# Substitution by substitution: a nanobody against VapC

The target was the ribonuclease VapC from Gammaproteobacteria: MKARYMMDTDTCIYLKNRRPPAIAERFRSLQWGEVVMSVITFGELYNGAMKSQETTAALNNVNRLGERLPVQFLSVEVAKSYAIIRSSLEKKGAIIGGNDLWIAAHAMTLDLTVITNNTKEFNRVENLRIENWV

The starting binder was a 122-residue nanobody: QVQLQESGGGLVQAGGSLRLSCAASGNISSIYITGWYRQAPGKEREFVAGIFKSGTTVYADSVKGRFTISRDNAKNTVYLQMNSLKPEDTAVYYCAVATRYSRGVNVEFDYWGQGTQVTVSS

In silico complex, binder last:
């Protein structure tokens, strides 16, 4: 199987919570390995689980989600893409969130379409493919 | 460093069942995914099912609801229970393991069994 999509953090939360159902339906229509997550997203989800009232269960759910959406490592090539994108956006005065920038660079480097409901910020990244499953 | 032995293949009529086994030996502590792949004549090898060390299972859409992957840790053996078999399930079935998390976009299986033939007649 070949990966096609990188799901951002907020959409992973929607998928985990099974709301809205459209996200789960689109996800179920794809084969395992077609949708992945950045290690940046995994870190954000893991941080959220560490703050949970039911920490052990929440951590287990994050780990299982990372198995269903294979967690992708950052590379030097992602860091180079990050720098190119960041410098371009700073020239334009078009600031986006720091972790969103890493996720965008990660998806660009791996030639993946980002799944996000934060299309306003991600659309600032030139040549990034974006879908909203909400 | 990991050796895999498949068994349980054979000829079965459509609607029938088979159970495949994959026994692992060697450095099995490094395995984090065991999977089944299949290859029909003239087709590319395709993923069927996988089981993580955690117990999480994943399935190809074509086999969901019909096939079940499971593991017996005491025997270091992974099973594929194949029910409601169809002629299109005819293939050589390969057991494979991943011992290293992929550095690329796809999960990579680095040790493979020799394969076992499954033939489903109508």
């Amino acid at each position: 199987m070949k990966a096609r999509y990188m799901m951002d953090t907020d959409t992973c939360i929607y998928l985990k919570n099974r709301r809205p159902p459209a996200i789960a339906e689109r996800f179920r229509s794809l084969q395992w390995g077609e949708v992945v997550m950045s290690v940046i997203t995994f870190g954000e989800l893991y941080n959220g689980a560490m703050k949970s009232q039911e920490t052990t269960a929440a951590l287990n759910n994050v780990n299982r989600l990372g198995e269903r959406l294979p967690v992708q490592f950052l590379s030097v090539e992602v860091a180079k893409s990050y720098a190119i994108i960041r410098s371009s956006l700073e020239k334009k005065g078009a600031i986006i969130g720091g972790n969103d920038l890493w996720i965008a660079a990660h998806a660009m480097t791996l030639d993946l379409t980002v799944i996000t409901n934060n299309t306003k910020e991600f659309n600032r990244v030139e040549n990034l493919r974006i879908e909203n499953w909400v | 460093q990991v050796q895999l032995q498949e068994s349980g293949g054979g000829l079965v009529q459509a609607g029938g069942s088979l159970r495949l086994s994959c026994a692992a030996s060697g450095n099995i502590s490094s395995i984090y995914i065991t999977g089944w792949y299949r290859q029909a004549p003239g087709k590319e090898r395709e993923f069927v099912a996988g089981i993580f060390k955690s117990g999480t299972t994943v399935y190809a859409d074509s086999v969901k609801g019909r096939f079940t992957i499971s593991r017996d840790n005491a025997k270091n053996t992974v099973y594929l229970q194949m029910n409601s078999l169809k002629p299109e399930d005819t293939a050589v079935y390969y057991c494979a393991v991943a011992t290293r998390y992929s550095r690329g976009v796809n999960v990579e299986f680095d040790y493979w069994g020799q394969g076992t033939q499954v033939t489903v007649s109508s």

The target site combines helical residues (R28, R64, G66, E67, R68, L110) with loop residues (M1, K2, A3, Q31, W32, V71, Q72, F73). The binder's CDR2 loop lay against R64, E67 and R68, its CDR3 reached A3, V71, F73 and L110, and several hydrophobic side chains gathered around the target's W32.

All structures and outcomes here were computed, not measured. Numbering runs sequentially along each chain rather than following an antibody scheme, and every substitution is in the binder.

## Trial 1: I33R, G55R, V58I

I33 and V58 rested on the target's W32, while G55 grazed R64. For this variant, predicted binding strength fell sharply. No reliable pose emerged. Arginine may be a poor neighbour for both W32's ring and R64's positive charge.

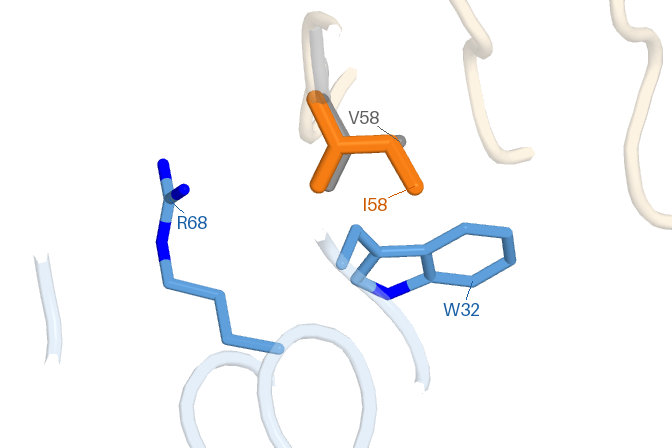
V58I overlaid on the earlier pose near W32 and R68, with the old side chain gray, the new one orange and target residues blue. Dashes in these pictures mark polar contacts in a single prediction; only those that persist from model to model count as bonds in the text.

## Trial 2: I33T, S102T, N106Q

I33 touched W32. In CDR3, S102 had no steady partner and N106 hydrogen-bonded to the target's A3 backbone. Carrying these substitutions, the binder was expected to attach less firmly. Its placement was uncertain, though threonine plausibly offered W32 less hydrophobic surface.

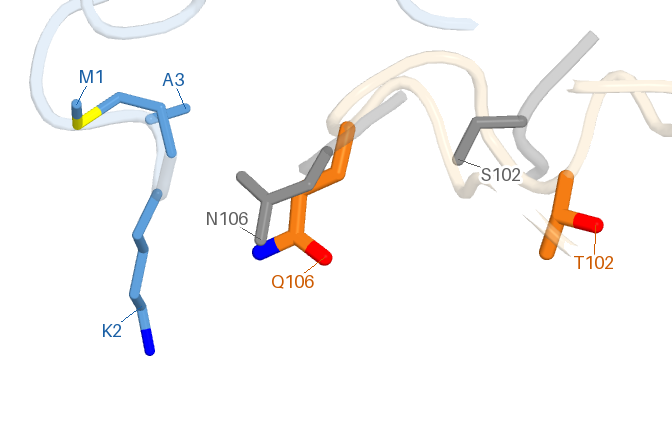
N106Q and S102T with target M1, K2 and A3.

## Trial 3: F52R, V58L, S102W

CDR2's F52 lay against W32 and E67, V58 also met W32, and S102 had no regular contact. Together, the changes made modelled binding much worse. Without a trustworthy pose, losing the ring beside W32 is only one possible cause.

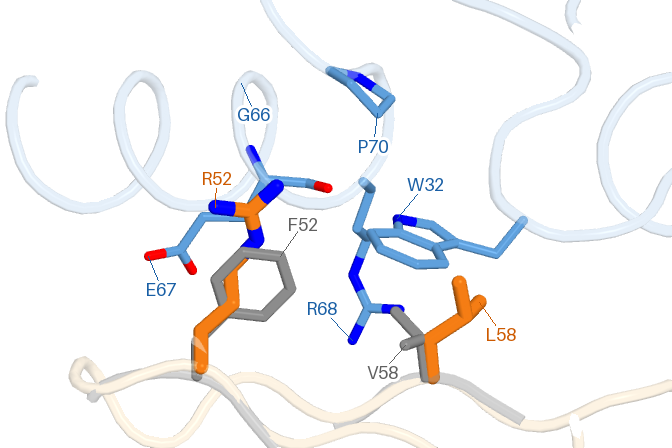
F52R and V58L overlaid on the earlier pose near target W32, E67 and R68.

## Trial 4: S54V, S102T, R103F

S54 hydrogen-bonded to the target's E67, S102 lacked a partner, and R103 brushed F73. This was probably a far worse binder, by prediction. It could not be placed confidently, but valine has no hydroxyl to offer E67.

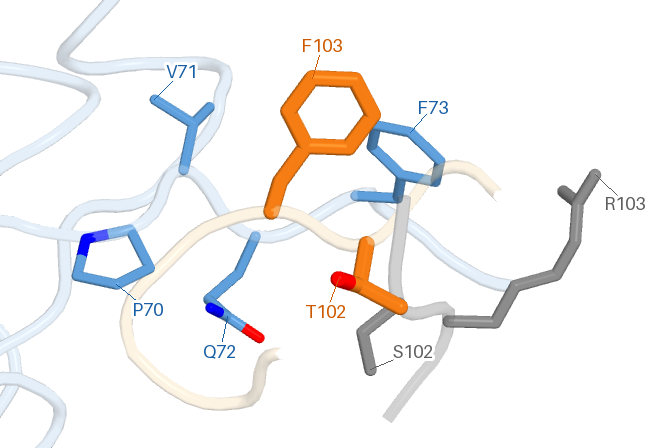
R103F and S102T overlaid on the earlier pose near target V71, Q72 and F73.

## Trial 5: T56K, N106Y

T56 hydrogen-bonded to the target's R64 and E67, and N106 to the A3 backbone. Computed binding strength dropped steeply, and the pose was unresolved. These larger replacements may not have fitted the short polar links.

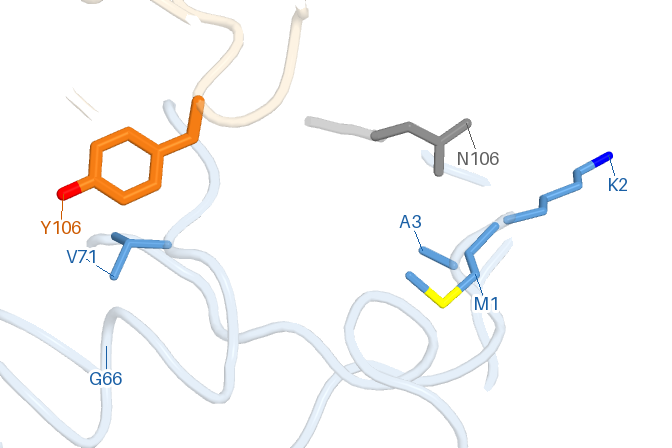
N106Y overlaid on the earlier pose near target M1, K2 and A3.

## Trial 6: I33A, Y101R, E108R

I33 contacted W32, while E108 had no steady partner. CDR3's Y101 leaned on F73 and hydrogen-bonded to the V71 backbone. The variant was predicted to attach far less firmly. No dependable pose was available to separate the three effects.

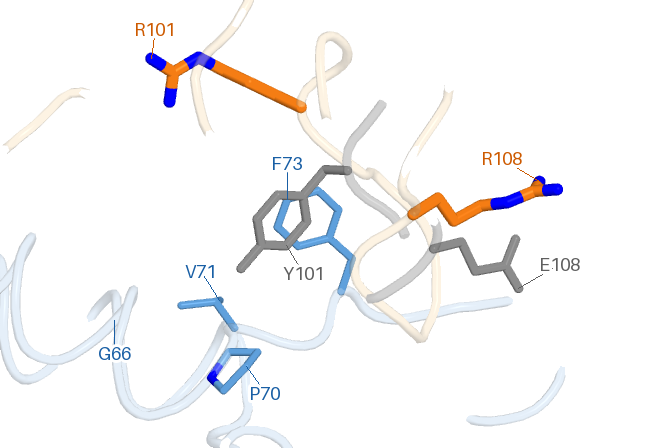
Y101R and E108R with target G66, V71 and F73.

## Trial 7: F52M, Y101K, V105I

F52 met W32 and E67, Y101 met V71 and F73, and V105 sat against A3 and L110. The substitutions made predicted binding much worse. The pose was uncertain; exchanging two rings for flexible chains may have loosened the fit.

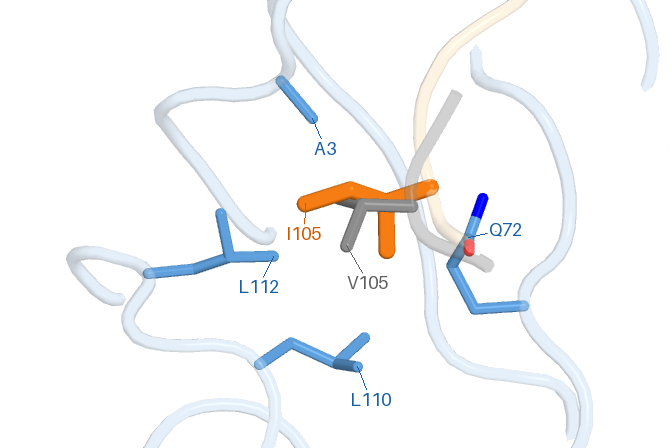
V105I with target A3, Q72 and L110.

## Trial 8: Y101F, S102A, N106D

Y101 and N106 bonded to the target backbone at V71 and A3, while S102 had no stable contact. The model suggested a worse binder.

F101 kept the F73 contact, but A102 only skimmed F73 and D106 only skimmed M1. V105 gained a backbone hydrogen bond with Q72, and T56 stopped packing against E67. The lost bonds to V71 and A3 may have mattered, since neither new side chain could donate one.

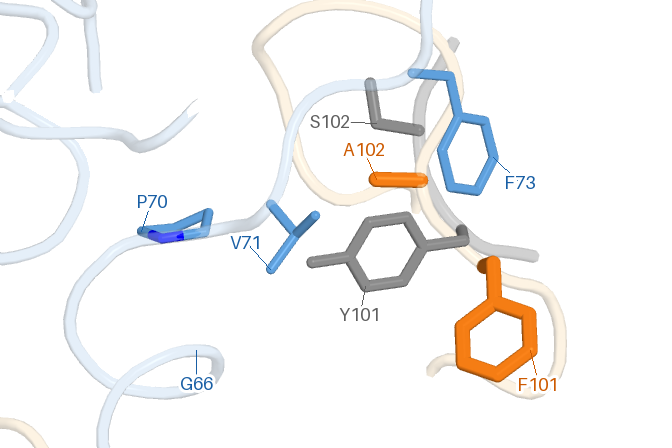
Y101F and S102A with target G66, V71 and F73.

## Trial 9: T57I, R103G

CDR2's T57 made a backbone hydrogen bond with the target's R68, and CDR3's R103 brushed F73. Predicted binding strength grew, and this became the best design so far.

I57 kept the R68 bond. G103 bonded to F73 backbone to backbone, and G104 and V105 gained backbone bonds with Q72. Glycine's flexibility may have let the loop settle closer, although T57I could also have contributed.

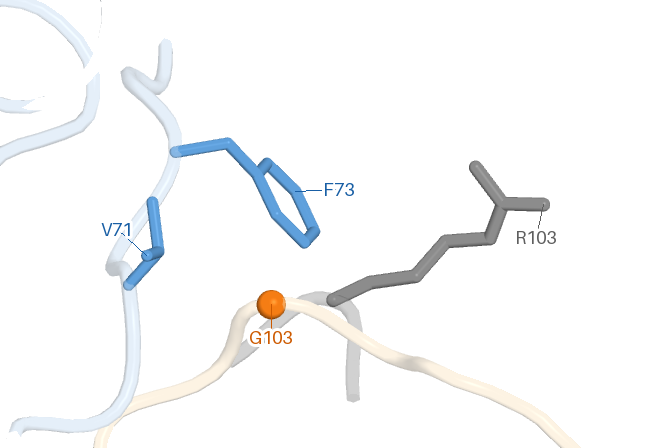
R103G near target V71 and F73, with the old binder overlaid on the new pose.

## Trial 10: S54E, G104S

In the updated design, S54 hydrogen-bonded to E67 and R64, and G104 to Q72. With these changes, the binder was expected to hold on far less firmly. No convincing pose resulted. Glutamate could have repelled E67, and serine could have restricted the loop.

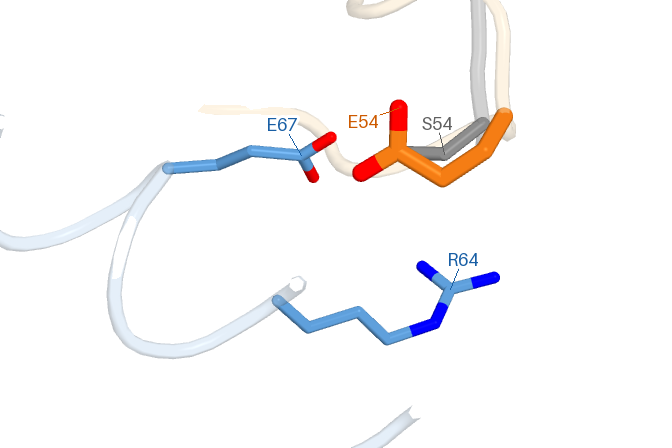
S54E overlaid on the earlier pose near target R64 and E67.

## Trial 11: I33L, Y101R, V105P

I33 touched W32, Y101 packed against V71 and bonded to its backbone, and V105 contacted A3, L110 and Q72. The trio made modelled binding much better, giving a new best design so far.

R101 bonded to the target's G66 backbone and lay across V71 and F73, as suits a long chain with a hydrogen-donating tip. P105 retained only L110 and perhaps stiffened the loop. L33 merely grazed W32, and V107 left P70. Y101R had also appeared in trial 6's poor result, so any benefit seems to depend on the surrounding residues.

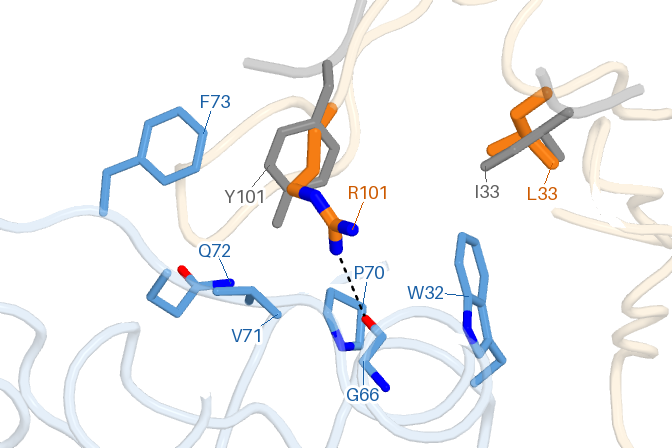
Y101R and I33L with target W32, G66, V71 and F73.

## Trial 12: Y32P, G103R, G104T

The binder's Y32, in CDR1, brushed E67, while G103 and G104 made backbone bonds with F73 and Q72. The prediction pointed to a worse binder.

P32 and R103 had no steady contacts, and T104 scarcely reached Q72. The S54–R64, D61–Q31 and R101–G66 bonds (binder residue first) also vanished, though contacts with W32 and A3 returned. Replacing the glycines may have disturbed CDR3's fit.

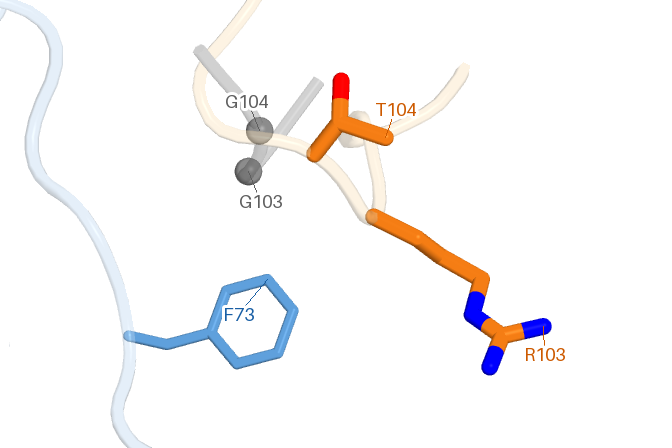
G103R and G104T near target F73, with the old binder overlaid on the new pose.

## Trial 13: F52I, I57V, P105Y

F52 rested on W32 and E67, I57 bonded to R68, and P105 touched L110. Computed binding strength shrank greatly, with no reliable pose. Losing F52's ring or crowding position 105 could explain it.

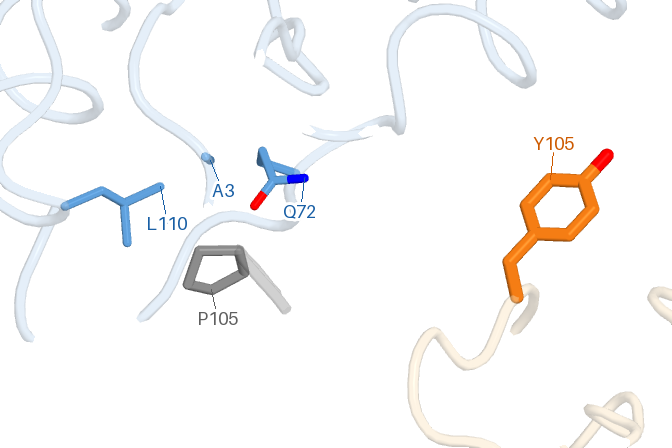
P105Y overlaid on the earlier pose near target A3, Q72 and L110.

## Trial 14: L33I, F52Y, S102K

L33 grazed W32, F52 lay against W32 and E67, and S102 skimmed F73. This variant was predicted to attach far less firmly.

Y52 added hydrogen bonds to W32 and the E67 backbone, I33 packed against W32, and K102 still skimmed F73. Contacts with Q72, A3 and P70 appeared, but R101 lost G66 and V71, and S54 lost R64. These trades do not clearly explain so large a drop.

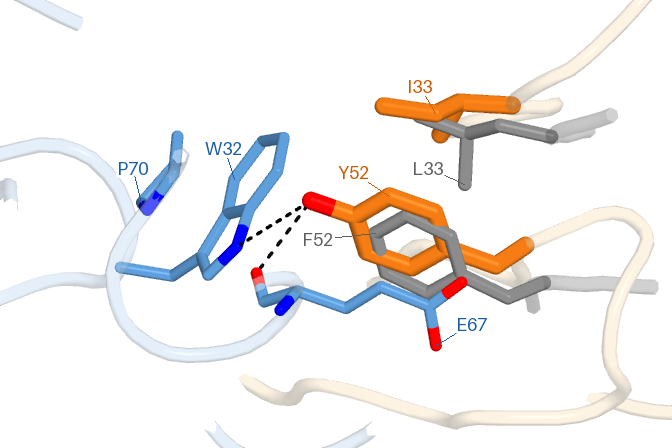
F52Y and L33I with target W32, E67 and P70.

## Trial 15: F52G, V58K, R101H

F52 and V58 both met W32, while R101 spanned G66, V71 and F73. The changes made expected binding much worse. The pose was uncertain, but glycine and lysine probably removed hydrophobic cover from W32.

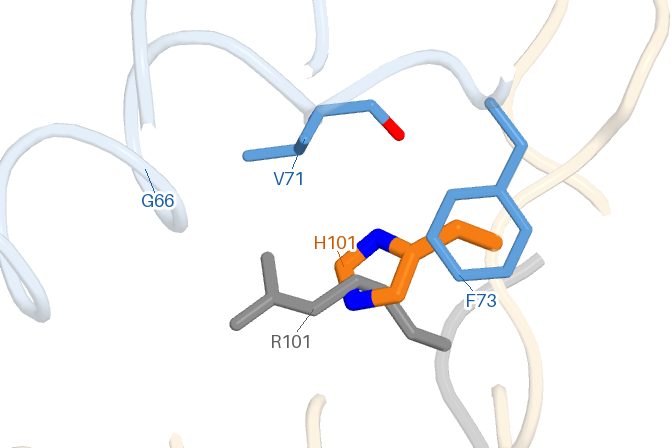
R101H with target G66, V71 and F73.

## Trial 16: R101K, P105F

R101 engaged G66, V71 and F73, and P105 sat on L110. The model indicated a far worse binder.

K101 had no steady partner, and F105 moved to the target's F42, E67 and V71. Backbone bonds with Q31, Q72 and F73 disappeared. The bulky ring may have displaced CDR3, or lysine may have failed to anchor it.

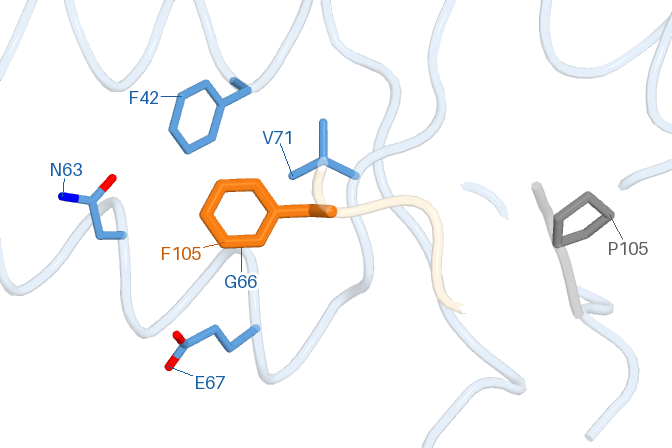
P105F near target F42, E67 and V71, with the old binder overlaid on the new pose.

## Trial 17: G103R, P105V, E108R

G103 bonded to the F73 backbone, P105 touched L110, and E108 had no steady partner. Predicted binding strength fell sharply.

R103 packed against F73 without the backbone bond, V105 met A3, L110 and Q72, L33 settled on W32, and R108 found no partner. The unchanged R101 lost its hold on G66, V71 and F73, suggesting that it relied on the neighbouring loop's shape.

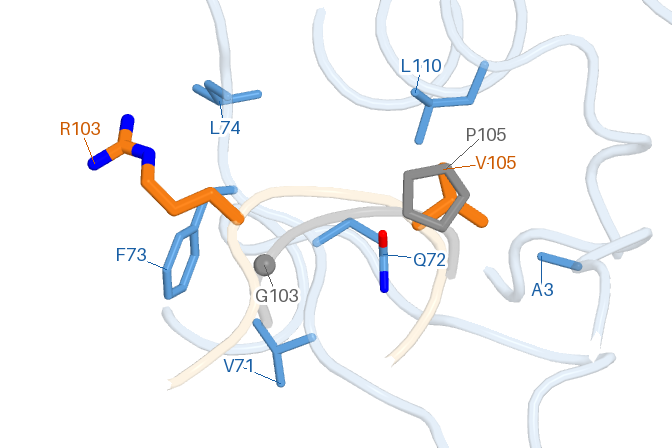
P105V and G103R with target A3, Q72, F73 and L110.

## What this target wants

The best design overall came from trial 11 and carried I33L, T57I, Y101R, R103G and V105P. It was predicted to bind far better than the start, with moderate confidence in its interface.

Its sequence was: QVQLQESGGGLVQAGGSLRLSCAASGNISSIYLTGWYRQAPGKEREFVAGIFKSGTIVYADSVKGRFTISRDNAKNTVYLQMNSLKPEDTAVYYCAVATRRSGGPNVEFDYWGQGTQVTVSS

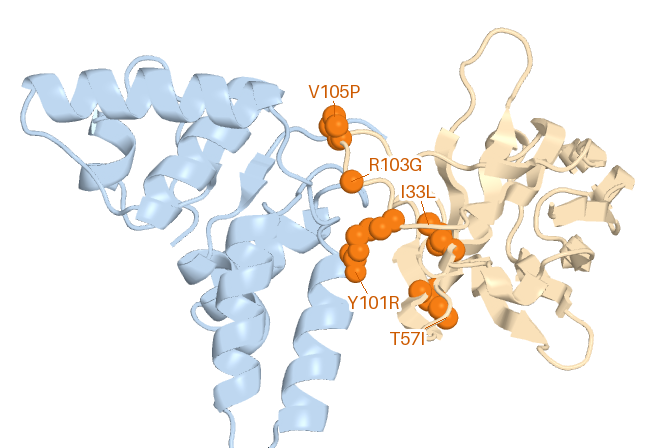
The final complex, with the target pale blue, the binder pale orange and side chains that differ from the start as orange spheres.

The predictions favor hydrophobic cover for the target's W32 from binder F47, F52, V58 and V107, and small hydroxyl side chains at binder positions 54 and 56 beside R64 and E67. Backbone bonds from I57 to R68 and from D61 to Q31 complete that side.

In CDR3, they favor arginine at 101 reaching G66, V71 and F73, glycines at 103 and 104 bonding to F73 and Q72, and a compact proline at 105 against L110.

They argue against replacing F52, S54 or T56, putting aromatic rings at 105, or giving up the two glycines. Every trial combined substitutions, so these preferences are inferences about residues working together.